Researcher: The target is tRNA(adenine(34)) deaminase from Alphaproteobacteria: MTEHQDFMRQALTLGEAADKEGDMGVGAVIVRDGKVIGRGRNRMHSRRDPLIHAETDAIADACKALDTDDLSGSTLYTTMEPCPMCAGAMMNAKIGHWVLGGRFKAVGRRYGDYSVETFLKFVDANIEVTTGILPDECQALRNRYYARR

The starting antibody Fv is: VH: DVQLQESGPSLVKPSQTLSLTCSVTGDSISNHFWSWIRKFPGNRLEYMGYVLLLGSAYYNPSLKSRISITRDTSKNQYYLDLNSVTTEDTATYYCANNSGDYWGQGTLVTVSA VL: DIVLTQSPATLSVTPGNSVSLSCRASQSVHDGLHWYQQKSHESPRLLIKYASELMSGIPSRFRGRGRGTRFRLSINSVETEDFGMYFCQQSVSLPYTFGGGTKLEIK

In silico complex, binder last:
Amino acid sequence: MTEHQDFMRQALTLGEAADKEGDMGVGAVIVRDGKVIGRGRNRMHSRRDPLIHAETDAIADACKALDTDDLSGSTLYTTMEPCPMCAGAMMNAKIGHWVLGGRFKAVGRRYGDYSVETFLKFVDANIEVTTGILPDECQALRNRYYARR
Amino acid sequence: DVQLQESGPSLVKPSQTLSLTCSVTGDSISNHFWSWIRKFPGNRLEYMGYVLLLGSAYYNPSLKSRISITRDTSKNQYYLDLNSVTTEDTATYYCANNSGDYWGQGTLVTVSA
Amino acid sequence: DIVLTQSPATLSVTPGNSVSLSCRASQSVHDGLHWYQQKSHESPRLLIKYASELMSGIPSRFRGRGRGTRFRLSINSVETEDFGMYFCQQSVSLPYTFGGGTKLEIK
Repeated sequence: MTEHQDFMRQALTLGEAADKEGDMGVGAVIVRDGKVIGRGRNRMHSRRDPLIHAETDAIADACKALDTDDLSGSTLYTTMEPCPMCAGAMMNAKIGHWVLGGRFKAVGRRYGDYSVETFLKFVDANIEVTTGILPDECQALRNRYYARR
Repeated sequence: DVQLQESGPSLVKPSQTLSLTCSVTGDSISNHFWSWIRKFPGNRLEYMGYVLLLGSAYYNPSLKSRISITRDTSKNQYYLDLNSVTTEDTATYYCANNSGDYWGQGTLVTVSA
Repeated sequence: DIVLTQSPATLSVTPGNSVSLSCRASQSVHDGLHWYQQKSHESPRLLIKYASELMSGIPSRFRGRGRGTRFRLSINSVETEDFGMYFCQQSVSLPYTFGGGTKLEIK
């Protein structure tokens, strides 16, 4: 639990950097063998690219650094429950453990009744999901985006 | 175990700046988001704002530009500054972590001529 | 701002009886509603997070339920230590807001 919190704090600092840049305050880190191998943050507004979420940004970073398209054996920490796009990207990257901070059910349904759990059941995936890691902090960071819009 | 303690003046004159300190023991302030909340006479609670891990802050719009929340990680302290106070700012001021698990004892600040 | 309306303002109860406190939000707060207890001369104490998650060390006689705009805090078999103020708080929309409180007092 404490180790998960430490990695989520690293994701939170990336999310705070996104927030300072005017993007949605969401960050992610990818960890393999206790070591951060990829870092990402939302860059949607700053890069004018709606596909650059924290999760997709972290995957691209890790894959470039390791010269691979396969992130098997890794864990992705994200400050916000991945949307359907990012959940698909994380599956394509073969990330077997997903660790979530904030959840859509707690702050608002942007995607109907979607959750990571219902998505994974729908696609018959065997992925470990850990929830409840610094959820209040993750939500507080993301809430700033909506407060200024 | 994490403990929070508010300190500062109990009496402030109108138009002055109210300055409070929250001292944190049992954990580094770099590990949490930190908040200020106040309770007015009549039991009304107001969430004033919070500070994030890198020092960014959120302020309740009701306080406009009068509020500042800052921190000093070397002293393991964070601060409230509320400018241009009026008697309507008389309240008990609490420091707390953002998740609400840890609260200080509260400090009553009276704004009076 | 999201307004949280608590009712009743005061609830008188004989110890041993059960009570239910209401919190209604002016717009949906989903699951992001929390309950605090505050006794005289004490700081607020977090009882329940996210509508129904009982905090560690809080007696199981406390139970929260609700989603969206309507929430309730139930106390089964009220004990003398339970008397005091109860506040709900939302963490979905900034600024975060509190309800006006319900005073639970001995009948």

Where does it sit?

Modeller: On a mostly helical surface. The heavy chain (HC) meets Arg9 to Glu16, the light chain (LC) meets Ala106 to Gly108, and both reach the helix carrying Asp136 to Ala147. Residues without a chain label are the target's, and numbering is sequential along each chain. All structures and binding effects here are computed and would need testing by experiment.

Researcher: HC Phe33 rests against Leu12, Glu137, Ala140 and Leu141. HC Leu54 touches Thr13 and Glu16, its backbone bonding to Glu16. Is HC Phe33Val/HC Leu54Phe bad news?

Modeller: Yes, predicted binding weakens. Valine misses both target leucines, and the CDR-H2 backbone loses hydrogen bonds to Glu16. Either loss could be responsible.

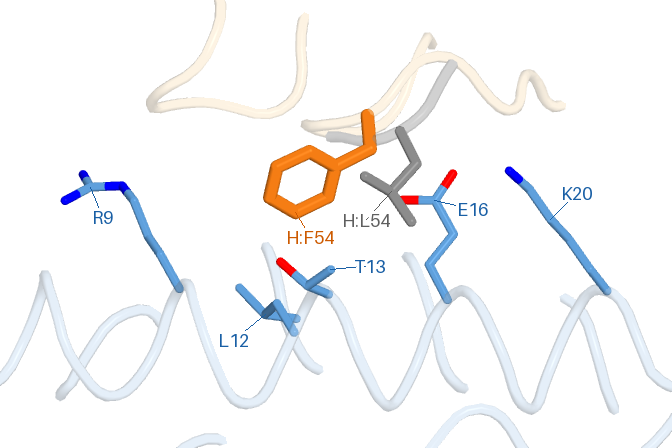
HC Leu54Phe near Thr13 and Glu16, with the old side chain gray, the new one orange and target residues blue. These views use one predicted model apiece and draw its polar contacts as dashes; only those that persist from model to model count as bonds in the text.

Researcher: HC Tyr58 grazes Arg144 and Ala147, while LC Tyr50 contacts Ala106 and Gln139 and hydrogen-bonds to Asp136. What would you expect from HC Tyr58Arg/LC Tyr50Lys?

Modeller: Expect much weaker binding, with no reliable placement on the target. Losing the LC ring, or putting positive charge near Arg144, might explain it.

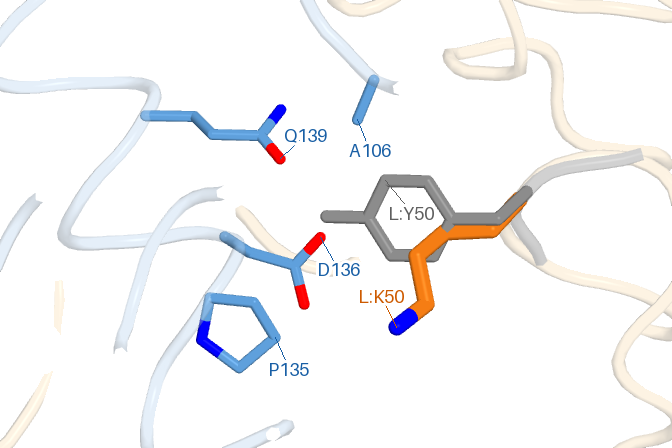
LC Tyr50Lys, overlaid on the earlier pose, near Ala106, Asp136 and Gln139.

Researcher: HC Leu52 touches Glu16, Leu141 and Arg144, and HC Leu54 lies on Thr13 and Glu16. LC Val29 brushes Ala106; LC Tyr96 hydrogen-bonds to Asn143. Does HC Leu52Lys/HC Leu54Ser/LC Val29Tyr/LC Tyr96Trp make a better binder?

Modeller: No, a far poorer one is predicted. Its position is too uncertain for contacts to explain why.

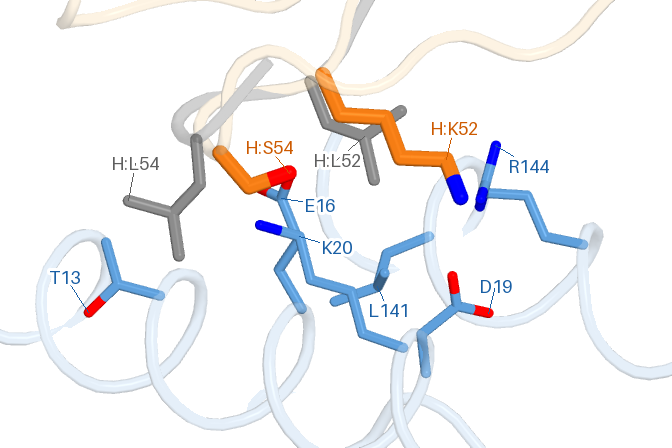
HC Leu52Lys/HC Leu54Ser, overlaid on the earlier pose, near Thr13, Glu16 and Arg144.

Researcher: Imagine HC Tyr58Leu/LC His30Lys. The tyrosine skims Arg144 and Ala147, and the histidine sits against Val107 and Gly108. How would affinity compare?

Modeller: Predicted affinity is much lower. The leucine meets Arg144, while the lysine leaves Val107 for Lys105 and the Gly108 backbone. Extra positive charge may suit that already basic stretch poorly.

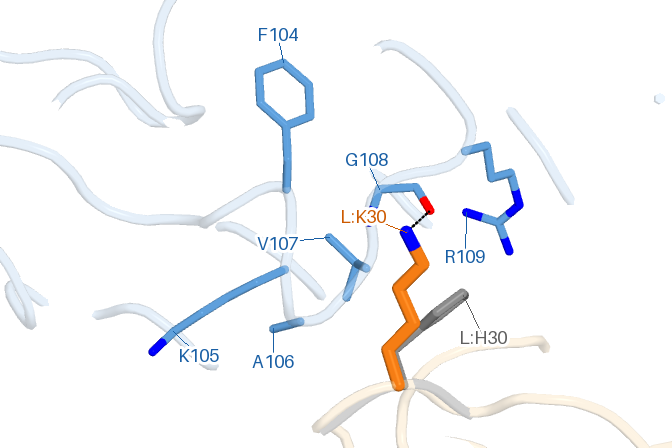
LC His30Lys beside Lys105, Val107, Gly108 and Arg109.

Researcher: HC Leu52 spans Glu16, Leu141 and Arg144, and HC Asn98 bonds to the Asp136 backbone. LC Leu94 covers Asn143, Arg144 and Ala147; LC Tyr96 bonds to Asn143. Determine whether binding rises after HC Leu52Ile/HC Asn98Thr/LC Leu94Trp/LC Tyr96Ser.

Modeller: No, it falls sharply in the prediction. Isoleucine keeps only Glu16, tryptophan only Ala147, and threonine and serine hold nothing steadily. The grip around Asn143 and Arg144 probably suffers.

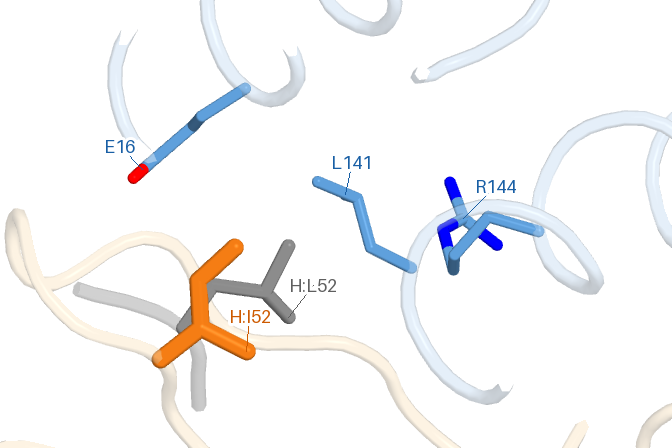
HC Leu52Ile near Glu16, Leu141 and Arg144.

Researcher: HC Asn31 leans on Arg9 and bonds to it through its backbone. LC Tyr50 touches Ala106, Gln139 and Asp136. Say what HC Asn31Tyr/LC Tyr50Met does to the interaction.

Modeller: It loosens the modelled interaction. The new tyrosine preserves the Arg9 contacts, but methionine retains only Ala106. Having no hydroxyl to offer Asp136, it is the likelier cause.

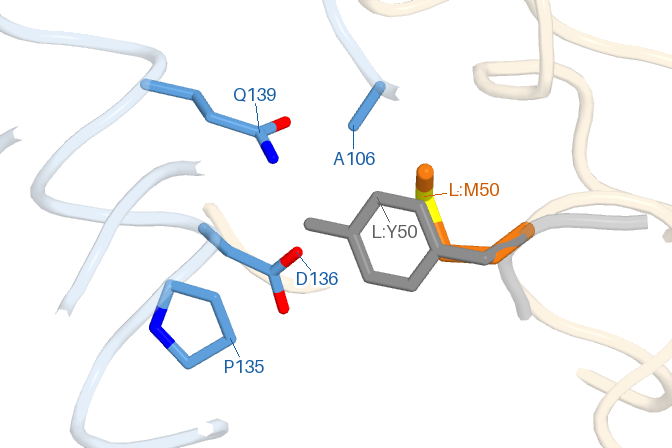
LC Tyr50Met near Ala106, Asp136 and Gln139.

Researcher: HC Phe33 reaches Leu12 and Leu141, and HC Tyr50 lies on Ala140 and Arg144, bonding to the Ala140 backbone. HC Tyr58 grazes Arg144; HC Ser99 touches Asp136. Is HC Phe33Pro/HC Tyr50Leu/HC Tyr58Gln/HC Ser99Asn bad news?

Modeller: Yes, predicted binding drops steeply, and no dependable pose emerges. Stripping out aromatic rings plausibly removes too much packing surface.

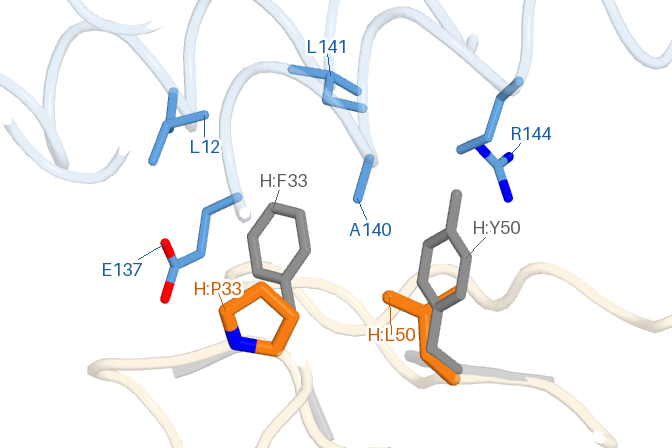
HC Phe33Pro/HC Tyr50Leu, overlaid on the earlier pose, near Leu12, Ala140, Leu141 and Arg144.

Researcher: HC Leu52 contacts Glu16, Leu141 and Arg144, whereas LC Asp31 hardly reaches Lys105 and Ala106. What would you expect from HC Leu52Ala/LC Asp31Glu?

Modeller: Expect stronger binding, probably, so both substitutions enter the working design. Alanine only brushes Glu16 and Arg144, and HC Ser56 gains a hydrogen bond to Arg144, perhaps through the freed space. The longer glutamate settles against Lys105, with a bond between their backbones. Either substitution could supply the gain.

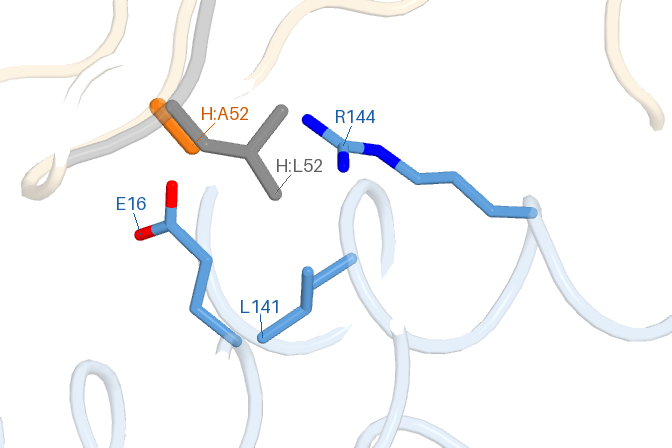
HC Leu52Ala near Glu16, Leu141 and Arg144.

Researcher: HC Ala52 now brushes Glu16 and Arg144, and HC Ala57 skims Arg144. The backbones of HC Gly55 and LC Ser91 bond to Glu16 and Asn143 respectively. Does HC Ala52Ile/HC Gly55Lys/HC Ala57Glu/LC Ser91Arg beat the working design?

Modeller: No, it is a much poorer binder by prediction. Arginine gains a salt bridge to Asp136 and the glutamate's backbone bonds to Arg144. However, lysine loses the Glu16 bond, and HC Phe33 and HC Leu53 shed contacts. Added bulk may distort CDR-H2.

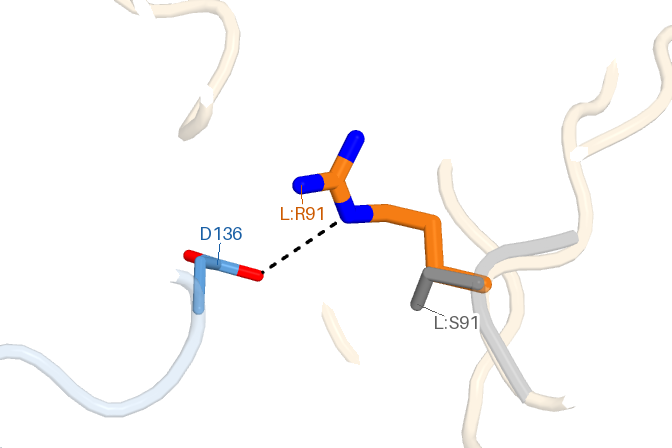
LC Ser91Arg beside Asp136.

Researcher: HC Asn98 bonds to the Asp136 backbone, and HC Ser99 touches that residue. LC His30 covers Val107 and Gly108; LC Gly32 bonds backbone to backbone with Ala106. Imagine HC Asn98Val/HC Ser99Ala/LC His30Ala/LC Gly32Ser. How would affinity compare?

Modeller: Predicted affinity is higher, and the working design takes all four. Both HC residues nestle against Asp136, and LC Ala30 keeps Val107. Serine adds hydrogen bonds to Gln139 and the Ala106 backbone, possibly anchoring CDR-L1, though its contribution is not isolated.

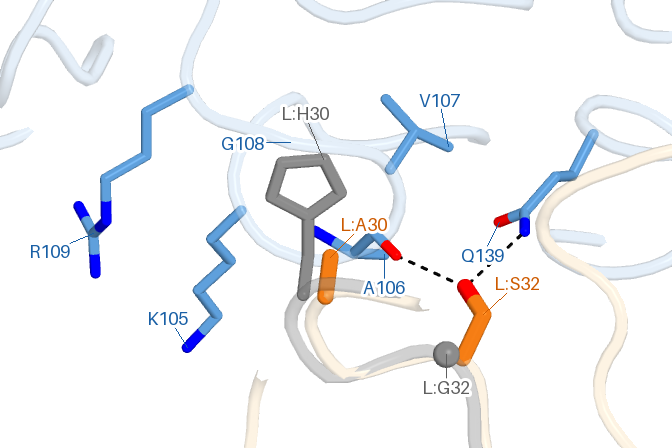
LC His30Ala/LC Gly32Ser near Ala106, Val107 and Gln139.

Researcher: HC Phe33 still reaches Leu12 and Leu141, and HC Val98 touches Asp136. LC Val92 meets Val107; LC Tyr96 contacts Ala140 and Asn143. Determine whether binding rises after HC Phe33Arg/HC Val98Tyr/LC Val92Pro/LC Tyr96Asn.

Modeller: No, predicted binding falls heavily, leaving no trustworthy pose. Burying arginine among leucines is one possible cost.

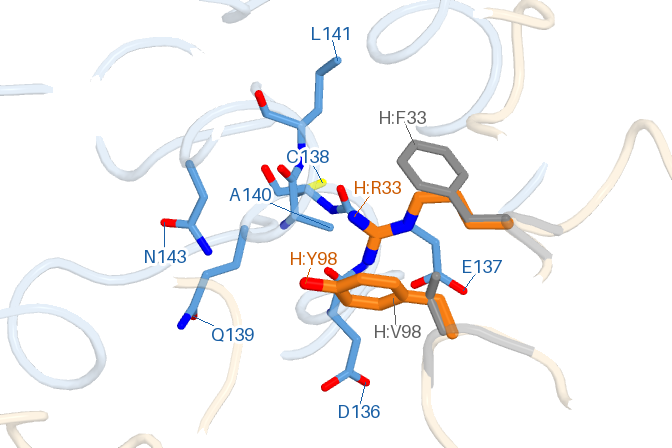
HC Phe33Arg/HC Val98Tyr, overlaid on the earlier pose, near Asp136, Glu137 and Leu141.

Researcher: HC Ala52 touches Glu16, HC Leu53 covers Arg9, Leu12 and Thr13, and HC Ser56 bonds to Glu16 and Arg144. LC Tyr50 contacts Ala106, Pro135 and Asp136. Say what HC Ala52Asn/HC Leu53His/HC Ser56His/LC Tyr50Asn does.

Modeller: It loosens the computed interaction. HC Asn52 bonds to Glu16 and HC His53 to Thr13, but HC His56 and LC Asn50 scarcely reach the target. The new bonds apparently cannot replace the serine's bridge and the tyrosine's packing.

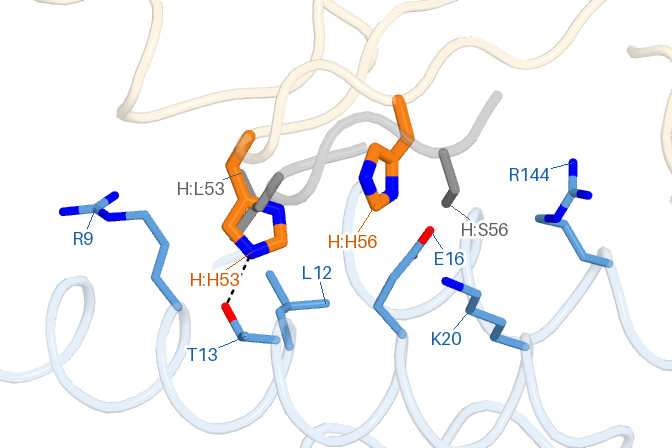
HC Leu53His/HC Ser56His near Leu12, Thr13, Glu16 and Arg144.

Researcher: HC Asn31 lies against Arg9, and LC Ser32 bonds to Ala106 and Gln139. Is HC Asn31Glu/LC Ser32Phe bad news?

Modeller: Yes, a large loss is predicted. Glutamate keeps the Arg9 contacts without forming a salt bridge. Phenylalanine touches Lys105, Ala106 and Gln139 but loses the serine's hydrogen bonds, and neighbouring LC Glu31 loses its hold. The ring probably crowds the loop.

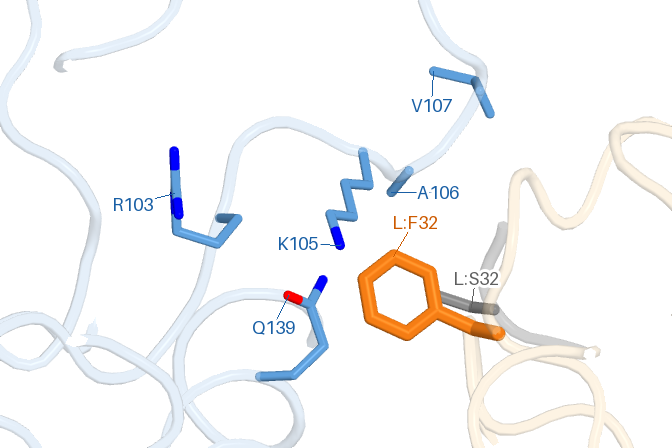
LC Ser32Phe near Lys105, Ala106 and Gln139.

Researcher: HC Phe33 and HC Leu53 both touch Leu12, the former also Leu141, the latter also Arg9 and Thr13. What would you expect from HC Phe33Ala/HC Leu53Val?

Modeller: Expect far weaker binding. The binder shifts, with alanine meeting only Glu137, and valine Arg9 and Glu137. The smaller side chains seem unable to fill the hydrophobic patch between the helices.

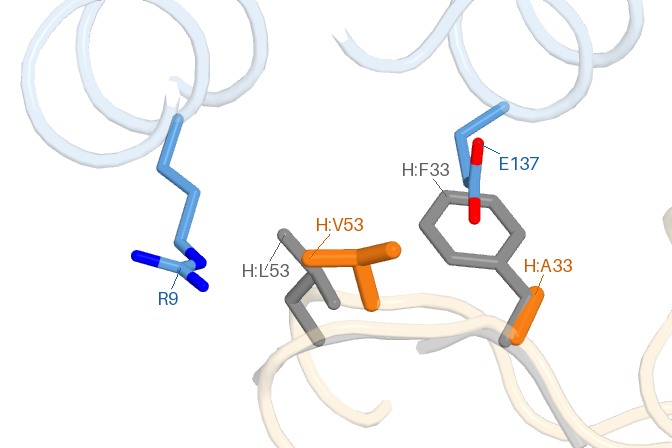
HC Phe33Ala/HC Leu53Val near Arg9 and Glu137, with the old binder overlaid on the new pose.

Researcher: HC Leu54 rests on Thr13 and Glu16, while LC Tyr96 touches Ala140 and bonds to Asn143. Does HC Leu54Arg/LC Tyr96Asp make a better binder?

Modeller: No, the prediction is much poorer. The pose moves, neither new residue keeps a stable contact, and CDR-L1 loses backbone bonds to Ala106. Charged groups probably replace these packing side chains badly.

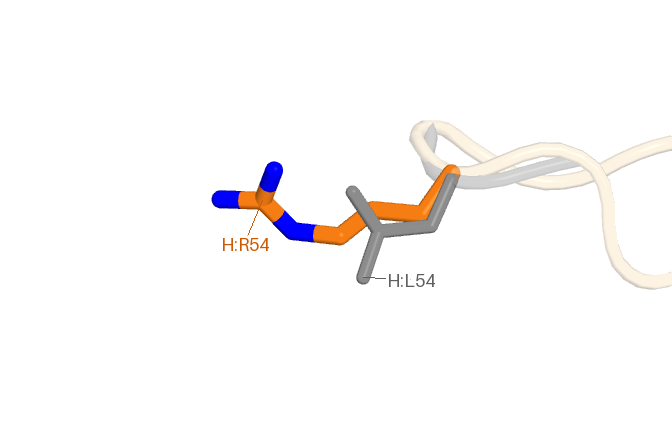
HC Leu54Arg, with the old binder overlaid on the new pose and no target residue close enough to draw.

Researcher: HC Leu53 and HC Leu54 cover Thr13 and, like HC Gly55, make backbone bonds to Glu16. LC Tyr50 contacts Ala106, Pro135 and Asp136. Imagine HC Leu53Trp/HC Leu54Ile/HC Gly55Asp/LC Tyr50Pro. How would affinity compare?

Modeller: Modelled affinity is lower. Isoleucine keeps its contacts and adds a backbone bond to Lys20, but tryptophan loses Thr13, aspartate loses Glu16, and proline holds nothing. Those losses likely outweigh the gain.

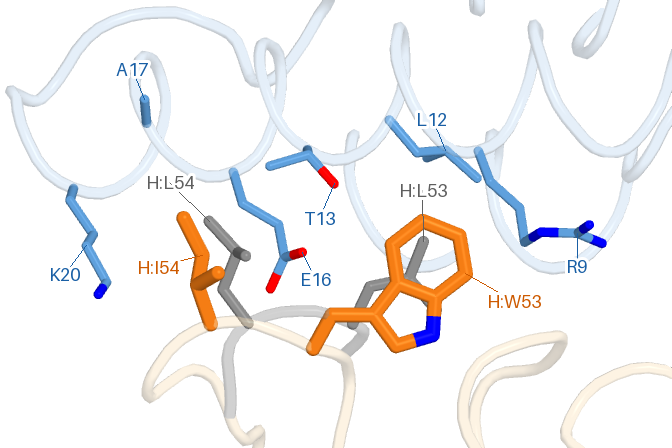
HC Leu53Trp/HC Leu54Ile near Arg9, Leu12, Thr13, Glu16 and Lys20.

Researcher: Which design is best overall?

Modeller: The working design, carrying HC Leu52Ala/HC Asn98Val/HC Ser99Ala/LC His30Ala/LC Asp31Glu/LC Gly32Ser. It is predicted to bind far better than the start, with a confidently modelled interface: VH: DVQLQESGPSLVKPSQTLSLTCSVTGDSISNHFWSWIRKFPGNRLEYMGYVALLGSAYYNPSLKSRISITRDTSKNQYYLDLNSVTTEDTATYYCANVAGDYWGQGTLVTVSA VL: DIVLTQSPATLSVTPGNSVSLSCRASQSVAESLHWYQQKSHESPRLLIKYASELMSGIPSRFRGRGRGTRFRLSINSVETEDFGMYFCQQSVSLPYTFGGGTKLEIK

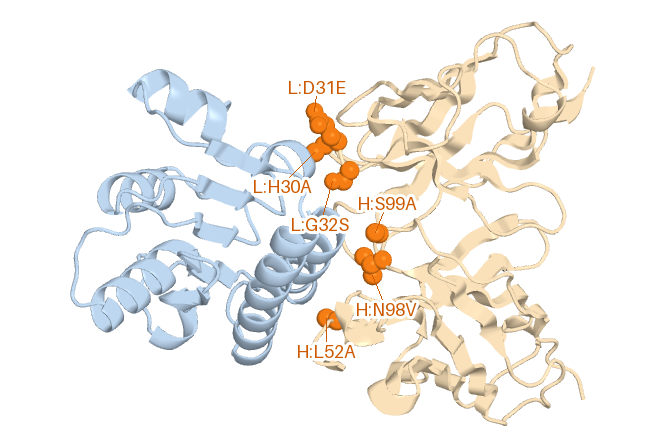
The final complex, with the target pale blue, the binder pale orange and substituted side chains as orange spheres.

Researcher: What does this target want from a binder?

Modeller: Every step combines substitutions, so individual preferences are inferences. The predictions favor substantial hydrophobic side chains at HC 33, 53 and 54, covering Leu12, Thr13 and Leu141. They favor a compact CDR-H2, with HC Ala52, HC Gly55 and HC Ser56 clustered around Glu16 and the serine also reaching Arg144.

They retain tyrosines that both pack and hydrogen-bond: HC Tyr50 at Ala140, LC Tyr50 at Asp136 and LC Tyr96 at Asn143. Small nonpolar residues suit HC 98 and 99, while LC Ala30, LC Glu31 and LC Ser32 fit along Lys105 to Val107.

The predictions argue against removing those aromatic rings, adding bulk at HC 55, HC 56 or LC 32, and putting charges where hydrophobic side chains pack.